# Mutating a minibinder against a lysophospholipase L1-like esterase

Target, a lysophospholipase L1-like esterase (possibly one domain of it): MFELLKEQRDIVMLGDSITARGEWNELLPSLSVANRGIGGDEVKFMKRRIDSIFLLKPKYVFIMGGTNDFRRKRSVDDVVRDYKHIIKKLHKHRINVFIQSTLYVSRESRLNDNIKILKLNNAINNYCSVSNYCRFVDLNVHMAKDRKILAKYSDDGVHLNGNGYLMWASIIYPLIKK

Starting binder: MAETFEEWLEESLPPFFKLLSPEDQKVIREFYRKNEKEFKAKGKTYDEIFFAAFRALMKRKKQ

Predicted complex (target, then binder):
């Protein structure tokens, strides 16, 4: 009992390197955040590790993924299927699920991925709206222009800089009820 | 295009500022008012000012 309560977290941030690099307990210090970002991770591999999240008994799970799947040439349909699996499983456990839009890239070698990113974001936004299993949070409305991440939020065109993380935190903070 | 911090909050950072509680909005506005001369002297953009204000807001909520 006592040890189990020490493992509880209000929020799980599930994702790849973009999630992993966030200093979430400094960005959101009033909240108990578990960082479950893994560098290079794909949504298909996030699917394999979601059972470990249930031990934390979170109220919210915020998910971002897909950029590495598309770098590895996975289809939009396969990534959508993996997202739906994750969303349904978390919803079945009574967790409030937020899907944060996969960020557009501005790195020249990755620009073609933005077509797939757009399609993924549209598909998951529609799924959340129809199913009510999740809420979709479109970070790109605030952090991108012309389907590219803005230079003020990313130095390498893929990962966020400090301003990027502050913008991200400011978007999600008011969505969280204590 | 925005000439004031208040206009910038409304035009460039919609709509999460509006989702903050009235008390949280007040903290951000007061942070700007209190530090405005320093920020202007240092050439800070409204983005930089807002992020400093958000950090200050988050520190107040740390308990």
């Amino acid at each position: 009992m006592f040890e189990l309560l020490k493992e509880q977290r209000d929020i799980v941030m599930l994702g790849d390197s973009i999630t992993a690099r966030g200093e979430w307990n400094e960005l959101l210090p009033s909240l108990s955040v578990a960082n479950r970002g893994i560098g290079g991770d794909e949504v298909k591999f996030m699917k394999r590790r979601i059972d470990s999240i249930f031990l934390l008994k979170p109220k919210y799970v915020f998910i971002m993924g897909g950029t590495n799947d598309f770098r590895r040439k996975r289809s939009v349909d396969d990534v959508v299927r993996d997202y739906k699996h994750i969303i349904k499983k978390l919803h079945k456990h009574r967790i409030n699920v937020f899907i944060q839009s996969t960020l557009y890239v501005s790195r020249e070698s990755r620009l073609n991925d933005n077509i797939k990113i757009l399609k993924l974001n549209n598909a998951i936004n529609n799924y959340c709206s129809v199913s009510n299993y999740c809420r979709f949070v479109d970070l790109n409305v605030h952090m991108a222009k012309d389907r590219k991440i803005l230079a003020k939020y990313s130095d390498d065109g893929v990962h966020l800089n400090g301003n990027g993380y502050l913008m991200w935190a400011s978007i999600i903070y008011p969505l969280i009820k204590k | 295009m925005a000439e004031t911090f208040e206009e910038w909050l409304e035009e460039s950072l919609p709509p999460f500022f509006k989702l903050l509680s009235p008390e949280d909005q007040k903290v951000i506005r007061e942070f700007y008012r209190k530090n405005e001369k320093e920020f202007k002297a240092k050439g800070k953009t409204y983005d930089e000012i807002f992020f400093a204000a958000f950090r200050a807001l988050m520190k107040r909520k740390k308990q």

Every structure and outcome here is computed, so each verdict reflects a predicted interface rather than an experiment.

## Asp24Ala, Phe51Asn and Met58Leu

Alanine in place of Asp24, asparagine in place of Phe51 and leucine in place of Met58, applied to the starting binder, yield a looser predicted binder. The mutant has no reliable pose. Phe51, in the binder's fourth helix, originally lies against the target's Asn163, Leu166 and Met167. A small polar amide probably suits that largely greasy patch poorly, though the other mutations may contribute. The starting binder remains the reference.

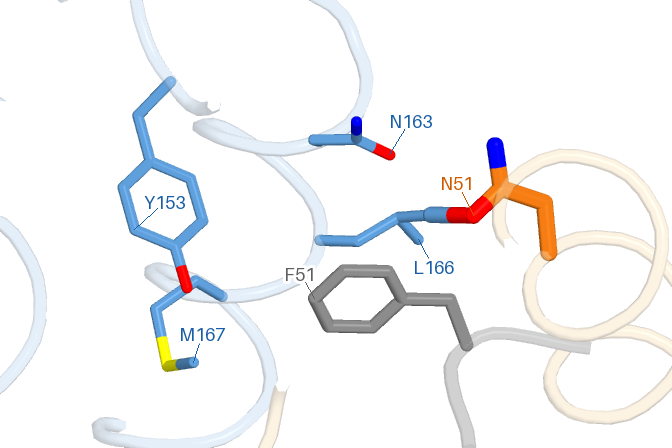
Asparagine in place of Phe51 near target Asn163, Leu166 and Met167, with the old side chain gray, the new one orange and target residues blue. Throughout, dashed lines are the polar contacts of just the one model drawn; the description keeps to bonds found in a majority of the models.

## Glu3Asp, Phe16Met and Leu20Tyr

Once the binder has aspartate in place of Glu3, methionine in place of Phe16 and tyrosine in place of Leu20, the predicted interaction is greatly strengthened. Tyr20, in a loop, keeps leucine's contacts with target Tyr173 and Pro174 and adds a hydrogen bond to the backbone of Ser170. In the second helix, Met16 retains target Ile171 but trades His142 and Met167 for Ser170. Position 3 makes no lasting contact.

The binder's Asp24 also now hydrogen-bonds to target Tyr173. The new bonds plausibly help, although no mutation is tested alone. This mutant becomes the reference.

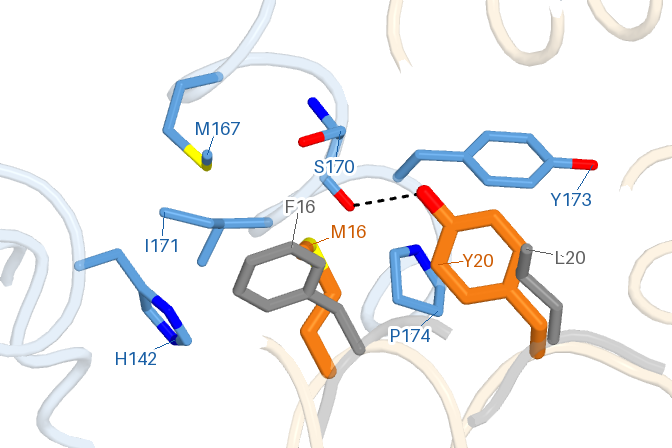
Methionine in place of Phe16 and tyrosine in place of Leu20, with target Ser170, Ile171, Tyr173 and Pro174.

## Phe54Met

With methionine in place of Phe54, much predicted affinity is lost. From the fourth helix, the phenyl ring covers target Ala169, Ser170 and Tyr173, whereas methionine keeps only Ser170. Both side chains are hydrophobic, so the ring's broad, rigid shape seems to matter. Phe54 stays.

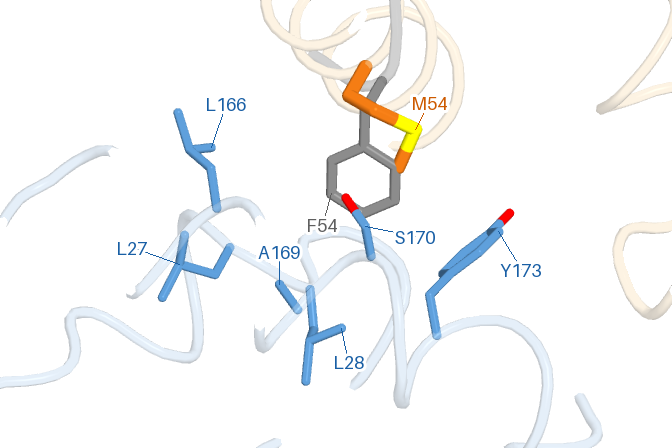
Methionine in place of Phe54, with target Ala169, Ser170 and Tyr173.

## Arg55Lys

Lysine in place of Arg55 yields a binder predicted to be equivalent to the reference. Both long, positive side chains rest against target Leu166, suggesting that arginine's guanidinium group offers nothing special here. The reference is unchanged.

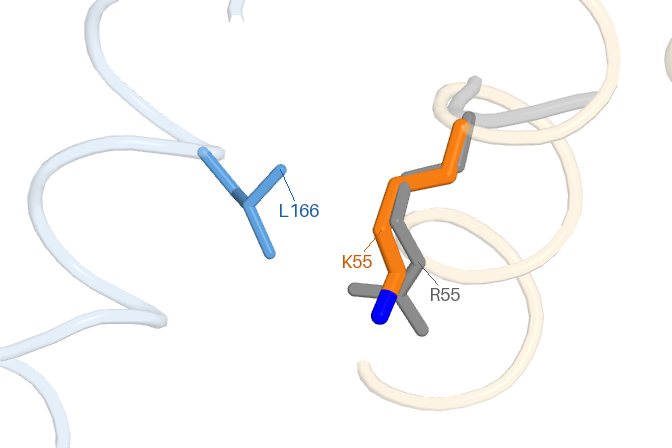
Lysine in place of Arg55, beside target Leu166.

## Asp24Ile

Once isoleucine is in place of Asp24, the modelled interaction is severely undermined. Aspartate, in the third helix, sits against target Tyr173 and hydrogen-bonds to it. Isoleucine cannot form that bond and only grazes the tyrosine. Binder Lys61 picks up a contact with Tyr173, apparently without compensating. Asp24 stays.

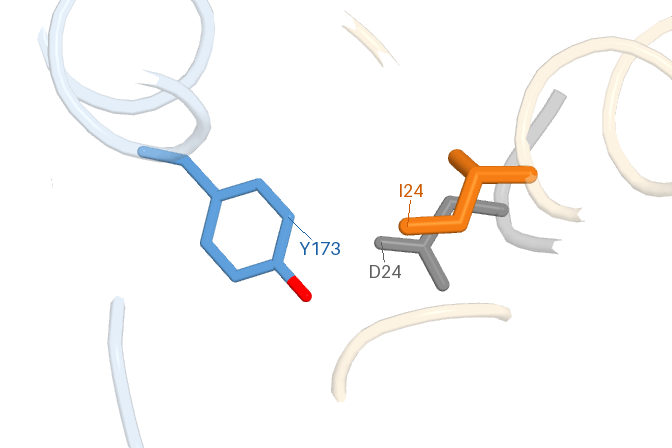
Isoleucine in place of Asp24, beside target Tyr173.

## Met16Gln, Asp47Gln and Phe54His

As a result of glutamine in place of Met16, glutamine in place of Asp47 and histidine in place of Phe54, predicted affinity falls sharply. No dependable pose emerges. Two hydrophobic contact residues become polar, and position 47, in the fourth helix, loses the charge behind its salt bridge to target Lys152. Any of these could hurt, and none is kept.

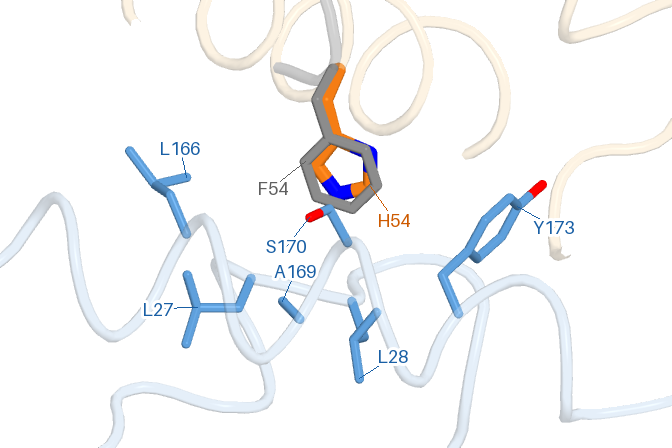
Histidine in place of Phe54, laid onto the reference pose near target Ala169, Ser170 and Tyr173.

## Asp47Met, Phe51Tyr and Lys62Tyr

Methionine in place of Asp47, tyrosine in place of Phe51 and tyrosine in place of Lys62 yield a much looser predicted binder. Met47 exchanges the salt bridge to target Lys152 for contact with Met167. Tyr51 keeps most of phenylalanine's partners but loses target Tyr153, while position 62, at the end of the fourth helix, still meets target Pro29. The missing charge pair is a plausible but unproven cause. The reference stands.

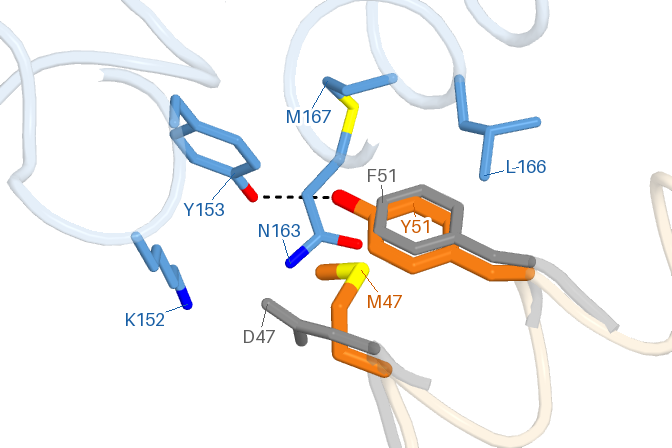
Tyrosine in place of Phe51 and methionine in place of Asp47, with target Lys152, Tyr153 and Met167.

## Phe51Val, Phe54Ser and Lys61Ile

Once the binder carries valine in place of Phe51, serine in place of Phe54 and isoleucine in place of Lys61, the computed interaction is badly undermined. Val51 loses target Tyr153 and Asn163, and Ser54 offers only a hydrogen bond to target Ser170. Ile61 sits closer against target Ser30 and Tyr173, but the pose shifts and binder Asp24 lets go of Tyr173. Removing both rings probably takes away the bulk that seats this helix. The mutant is discarded.

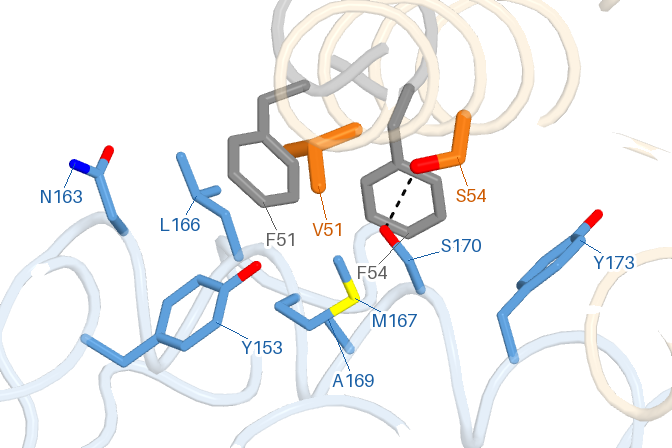
Valine in place of Phe51 and serine in place of Phe54, with target Leu166, Met167, Ser170 and Tyr173.

## Asp24Ser

As a result of serine in place of Asp24, a great deal of predicted affinity is lost. Serine can form hydrogen bonds, yet here it hardly reaches target Tyr173. Together with the isoleucine result, this suggests that the position needs both a polar group and sufficient reach. Aspartate is retained.

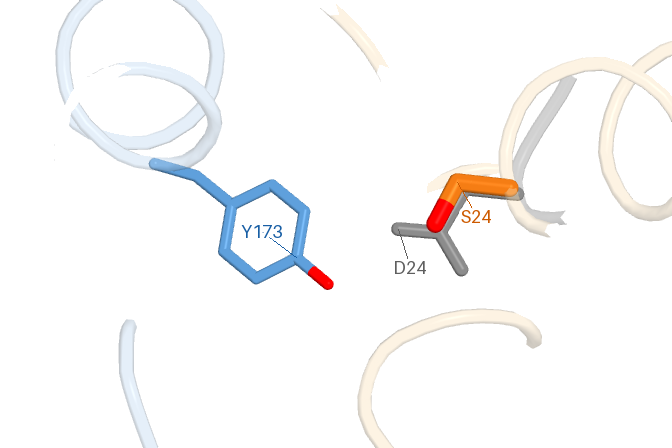
Serine in place of Asp24, beside target Tyr173.

## Tyr20Trp, Asp24Pro and Arg55Glu

Tryptophan in place of Tyr20, proline in place of Asp24 and glutamate in place of Arg55 yield a far looser predicted binder. Its placement is uncertain. The mutations remove the groups that hydrogen-bond to target Ser170 and Tyr173, put a proline into a helix and reverse a charge. Their effects cannot be separated, and the reference stands.

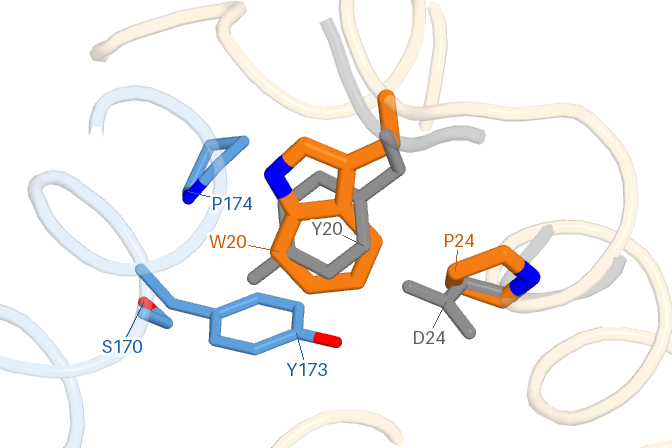
Tryptophan in place of Tyr20 and proline in place of Asp24, laid onto the reference pose near target Ser170, Tyr173 and Pro174.

## Asp47Glu

Once glutamate is in place of Asp47, the predicted interaction is strengthened. The salt bridge to target Lys152 survives, and the longer side chain also lies against target Tyr153 and hydrogen-bonds to it. Binder Phe51 gives up its own contact with that tyrosine. The extra methylene apparently lets one acid serve both target residues. This mutant becomes the reference.

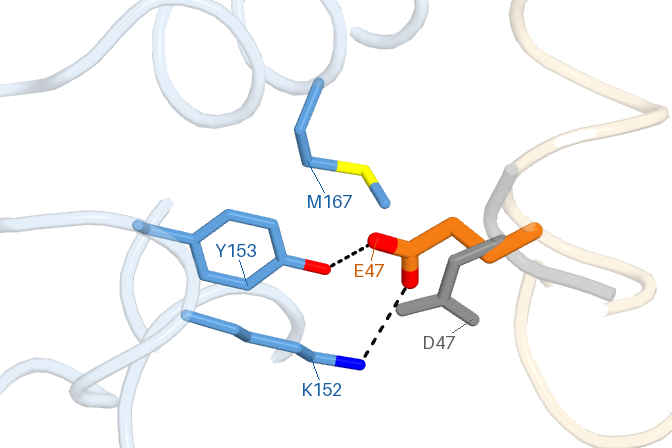
Glutamate in place of Asp47, with target Lys152 and Tyr153.

## Met16Ile, Glu47Gln and Phe54Tyr

With isoleucine in place of Met16, glutamine in place of Glu47 and tyrosine in place of Phe54, predicted affinity is lost. Ile16 keeps target Ile171 and swaps Ser170 for His142. Tyr54 preserves the ring's contacts and adds a hydrogen bond to the backbone of target Leu27. Gln47 still bonds to target Tyr153 but cannot form the salt bridge, which again points to the charge without isolating it. Nothing is carried forward.

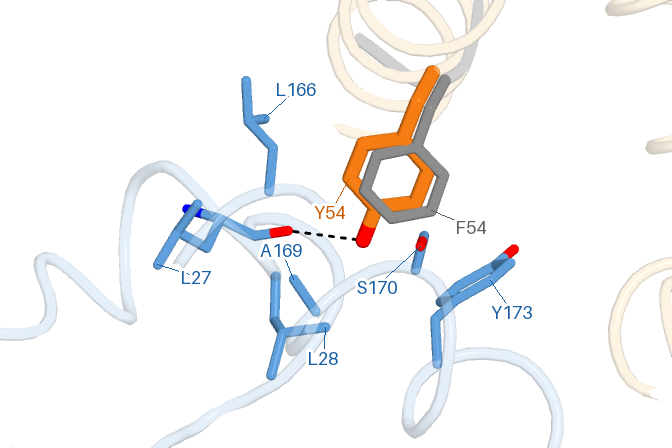
Tyrosine in place of Phe54, with target Leu27, Ala169, Ser170 and Tyr173.

## Pro15Glu, Arg55Gln and Lys62Ala

Glutamate in place of Pro15, glutamine in place of Arg55 and alanine in place of Lys62 yield a tighter predicted binder. Position 15, in the second helix, has no stable target contact before or after. Gln55 still meets target Leu166, and Ala62 still meets Pro29. Binder Met16 shifts from target Ser170 to Leu175. These contacts do not explain the gain, though the binder's more negative charge might contribute. All three mutations enter the reference.

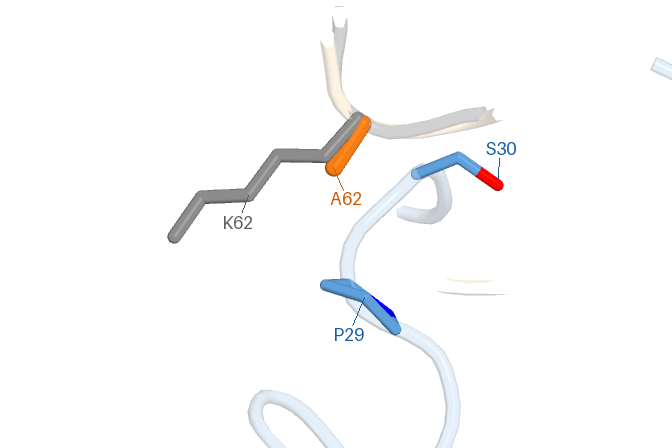
Alanine in place of Lys62, with target Pro29 and Ser30.

## Met58Gln

Once glutamine is in place of Met58, the modelled interaction is preserved at about the reference level. Both side chains reach from the fourth helix to target Pro29 and Tyr173, so a similar length may be enough, even with a polar tip. The reference keeps methionine.

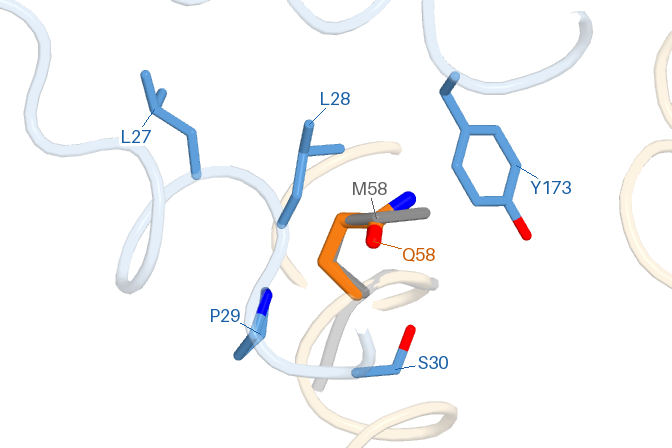
Glutamine in place of Met58, with target Pro29 and Tyr173.

## Pro14Gly

As a result of glycine in place of Pro14, predicted affinity is gained. Proline, in the loop after the first helix, only brushes target His142, and glycine makes no lasting contact. However, binder Trp8 now settles against target Met167. A more flexible loop may let the first helix sit better. This mutant becomes the reference.

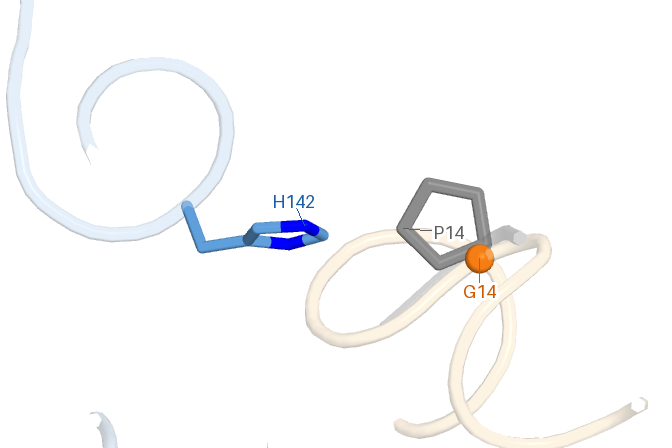
Glycine in place of Pro14, near target His142.

## Trp8Tyr, Lys18Ala and Phe51Leu

Tyrosine in place of Trp8, alanine in place of Lys18 and leucine in place of Phe51 yield a binder predicted to match the reference. Leu51 covers target Asn163, Leu166 and Met167 as phenylalanine does, suggesting that aromaticity is optional there. Tyr8 only skims Met167, and position 18 still lacks a stable contact. Binder Ser12 loses a backbone hydrogen bond to target His142, while binder Met16 gains contact with that histidine, so effects may cancel. The reference is unchanged.

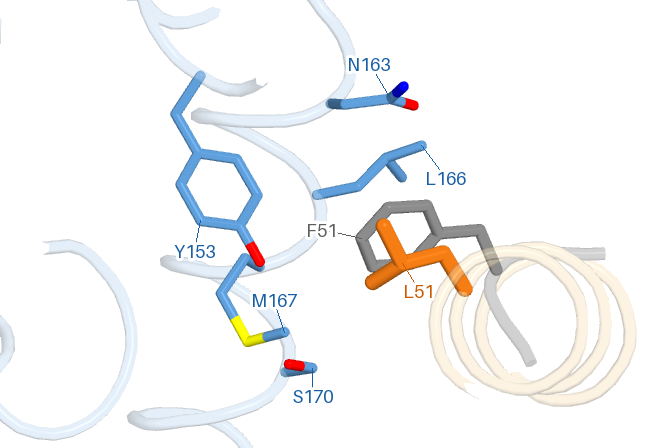
Leucine in place of Phe51, with target Asn163, Leu166 and Met167.

## Tyr20Ser, Leu57Ile and Lys61Leu

Once the binder has serine in place of Tyr20, isoleucine in place of Leu57 and leucine in place of Lys61, the predicted interaction is deeply undermined. The mutant finds no trustworthy pose. Leu57 and Lys61 make only glancing contacts in the reference, so suspicion falls on position 20. Serine is probably too short to cover target Tyr173 and Pro174 or reach the Ser170 backbone. The reference stands.

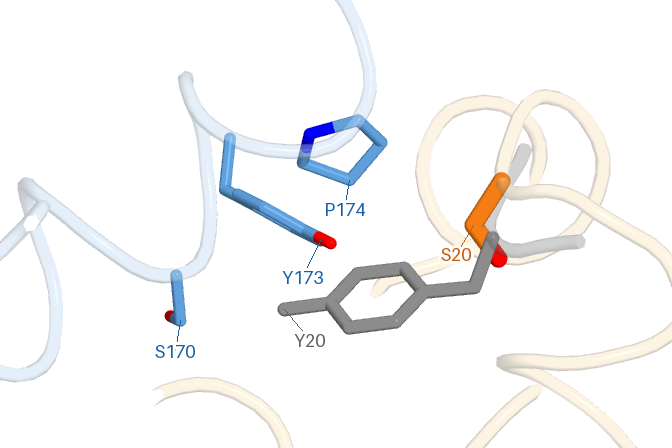
Serine in place of Tyr20, with target Ser170, Tyr173 and Pro174.

## Leu13Gln, Glu47Asn and Phe54Tyr

With glutamine in place of Leu13, asparagine in place of Glu47 and tyrosine in place of Phe54, predicted affinity drops steeply. Short, neutral Asn47 loses both the salt bridge to target Lys152 and the hydrogen bond to Tyr153. Position 13 makes only light contacts either way, but its first-helix neighbors Trp8 and Ser12 lose target Met167 and His142. Tyr54 again bonds to the backbone of target Leu27, though its own effect remains unknown. None of these mutations is kept.

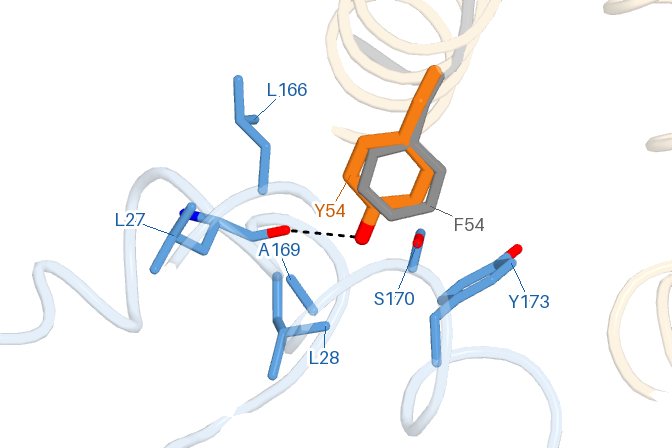
Tyrosine in place of Phe54, with target Leu27, Ala169, Ser170 and Tyr173.

## What this target wants from a binder

The best design is the reference that adds glycine in place of Pro14. It also carries Asp3, Glu15, Met16, Tyr20, Glu47, Gln55 and Ala62, and is predicted to bind far better than the starting binder, with a confidently modelled interface.

Final binder: MADTFEEWLEESLGEMFKLYSPEDQKVIREFYRKNEKEFKAKGKTYEEIFFAAFQALMKRKAQ

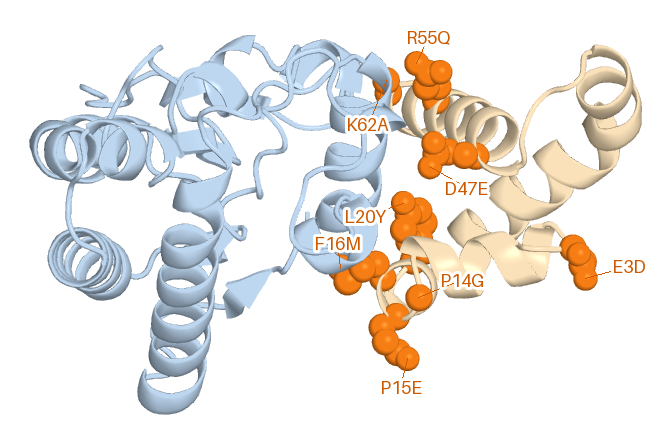
The final complex, with the target pale blue, the binder pale orange and side chains that differ from the start as orange spheres.

The predictions favor hydrophobic coverage of the target helix that includes Leu166, Met167, Ser170 and Tyr173. Binder position 54 prefers a phenyl ring to methionine, while position 51 appears to accept either phenylalanine or leucine. Binder Trp8, Met16, Leu19 and Phe50 extend that coverage.

They also favor well-placed polar groups on the binder: aspartate at 24 for target Tyr173, glutamate at 47 for target Lys152 and Tyr153, and probably tyrosine at 20 for the target's Ser170 backbone. Glycine is preferred to proline at binder position 14, while 55 and 58 tolerate other long side chains.

The predictions argue against serine or isoleucine at 24. Less directly, because these mutations come in combination, they discourage neutralizing 47, replacing Tyr20 with serine or tryptophan, and putting small side chains at 51 or 54.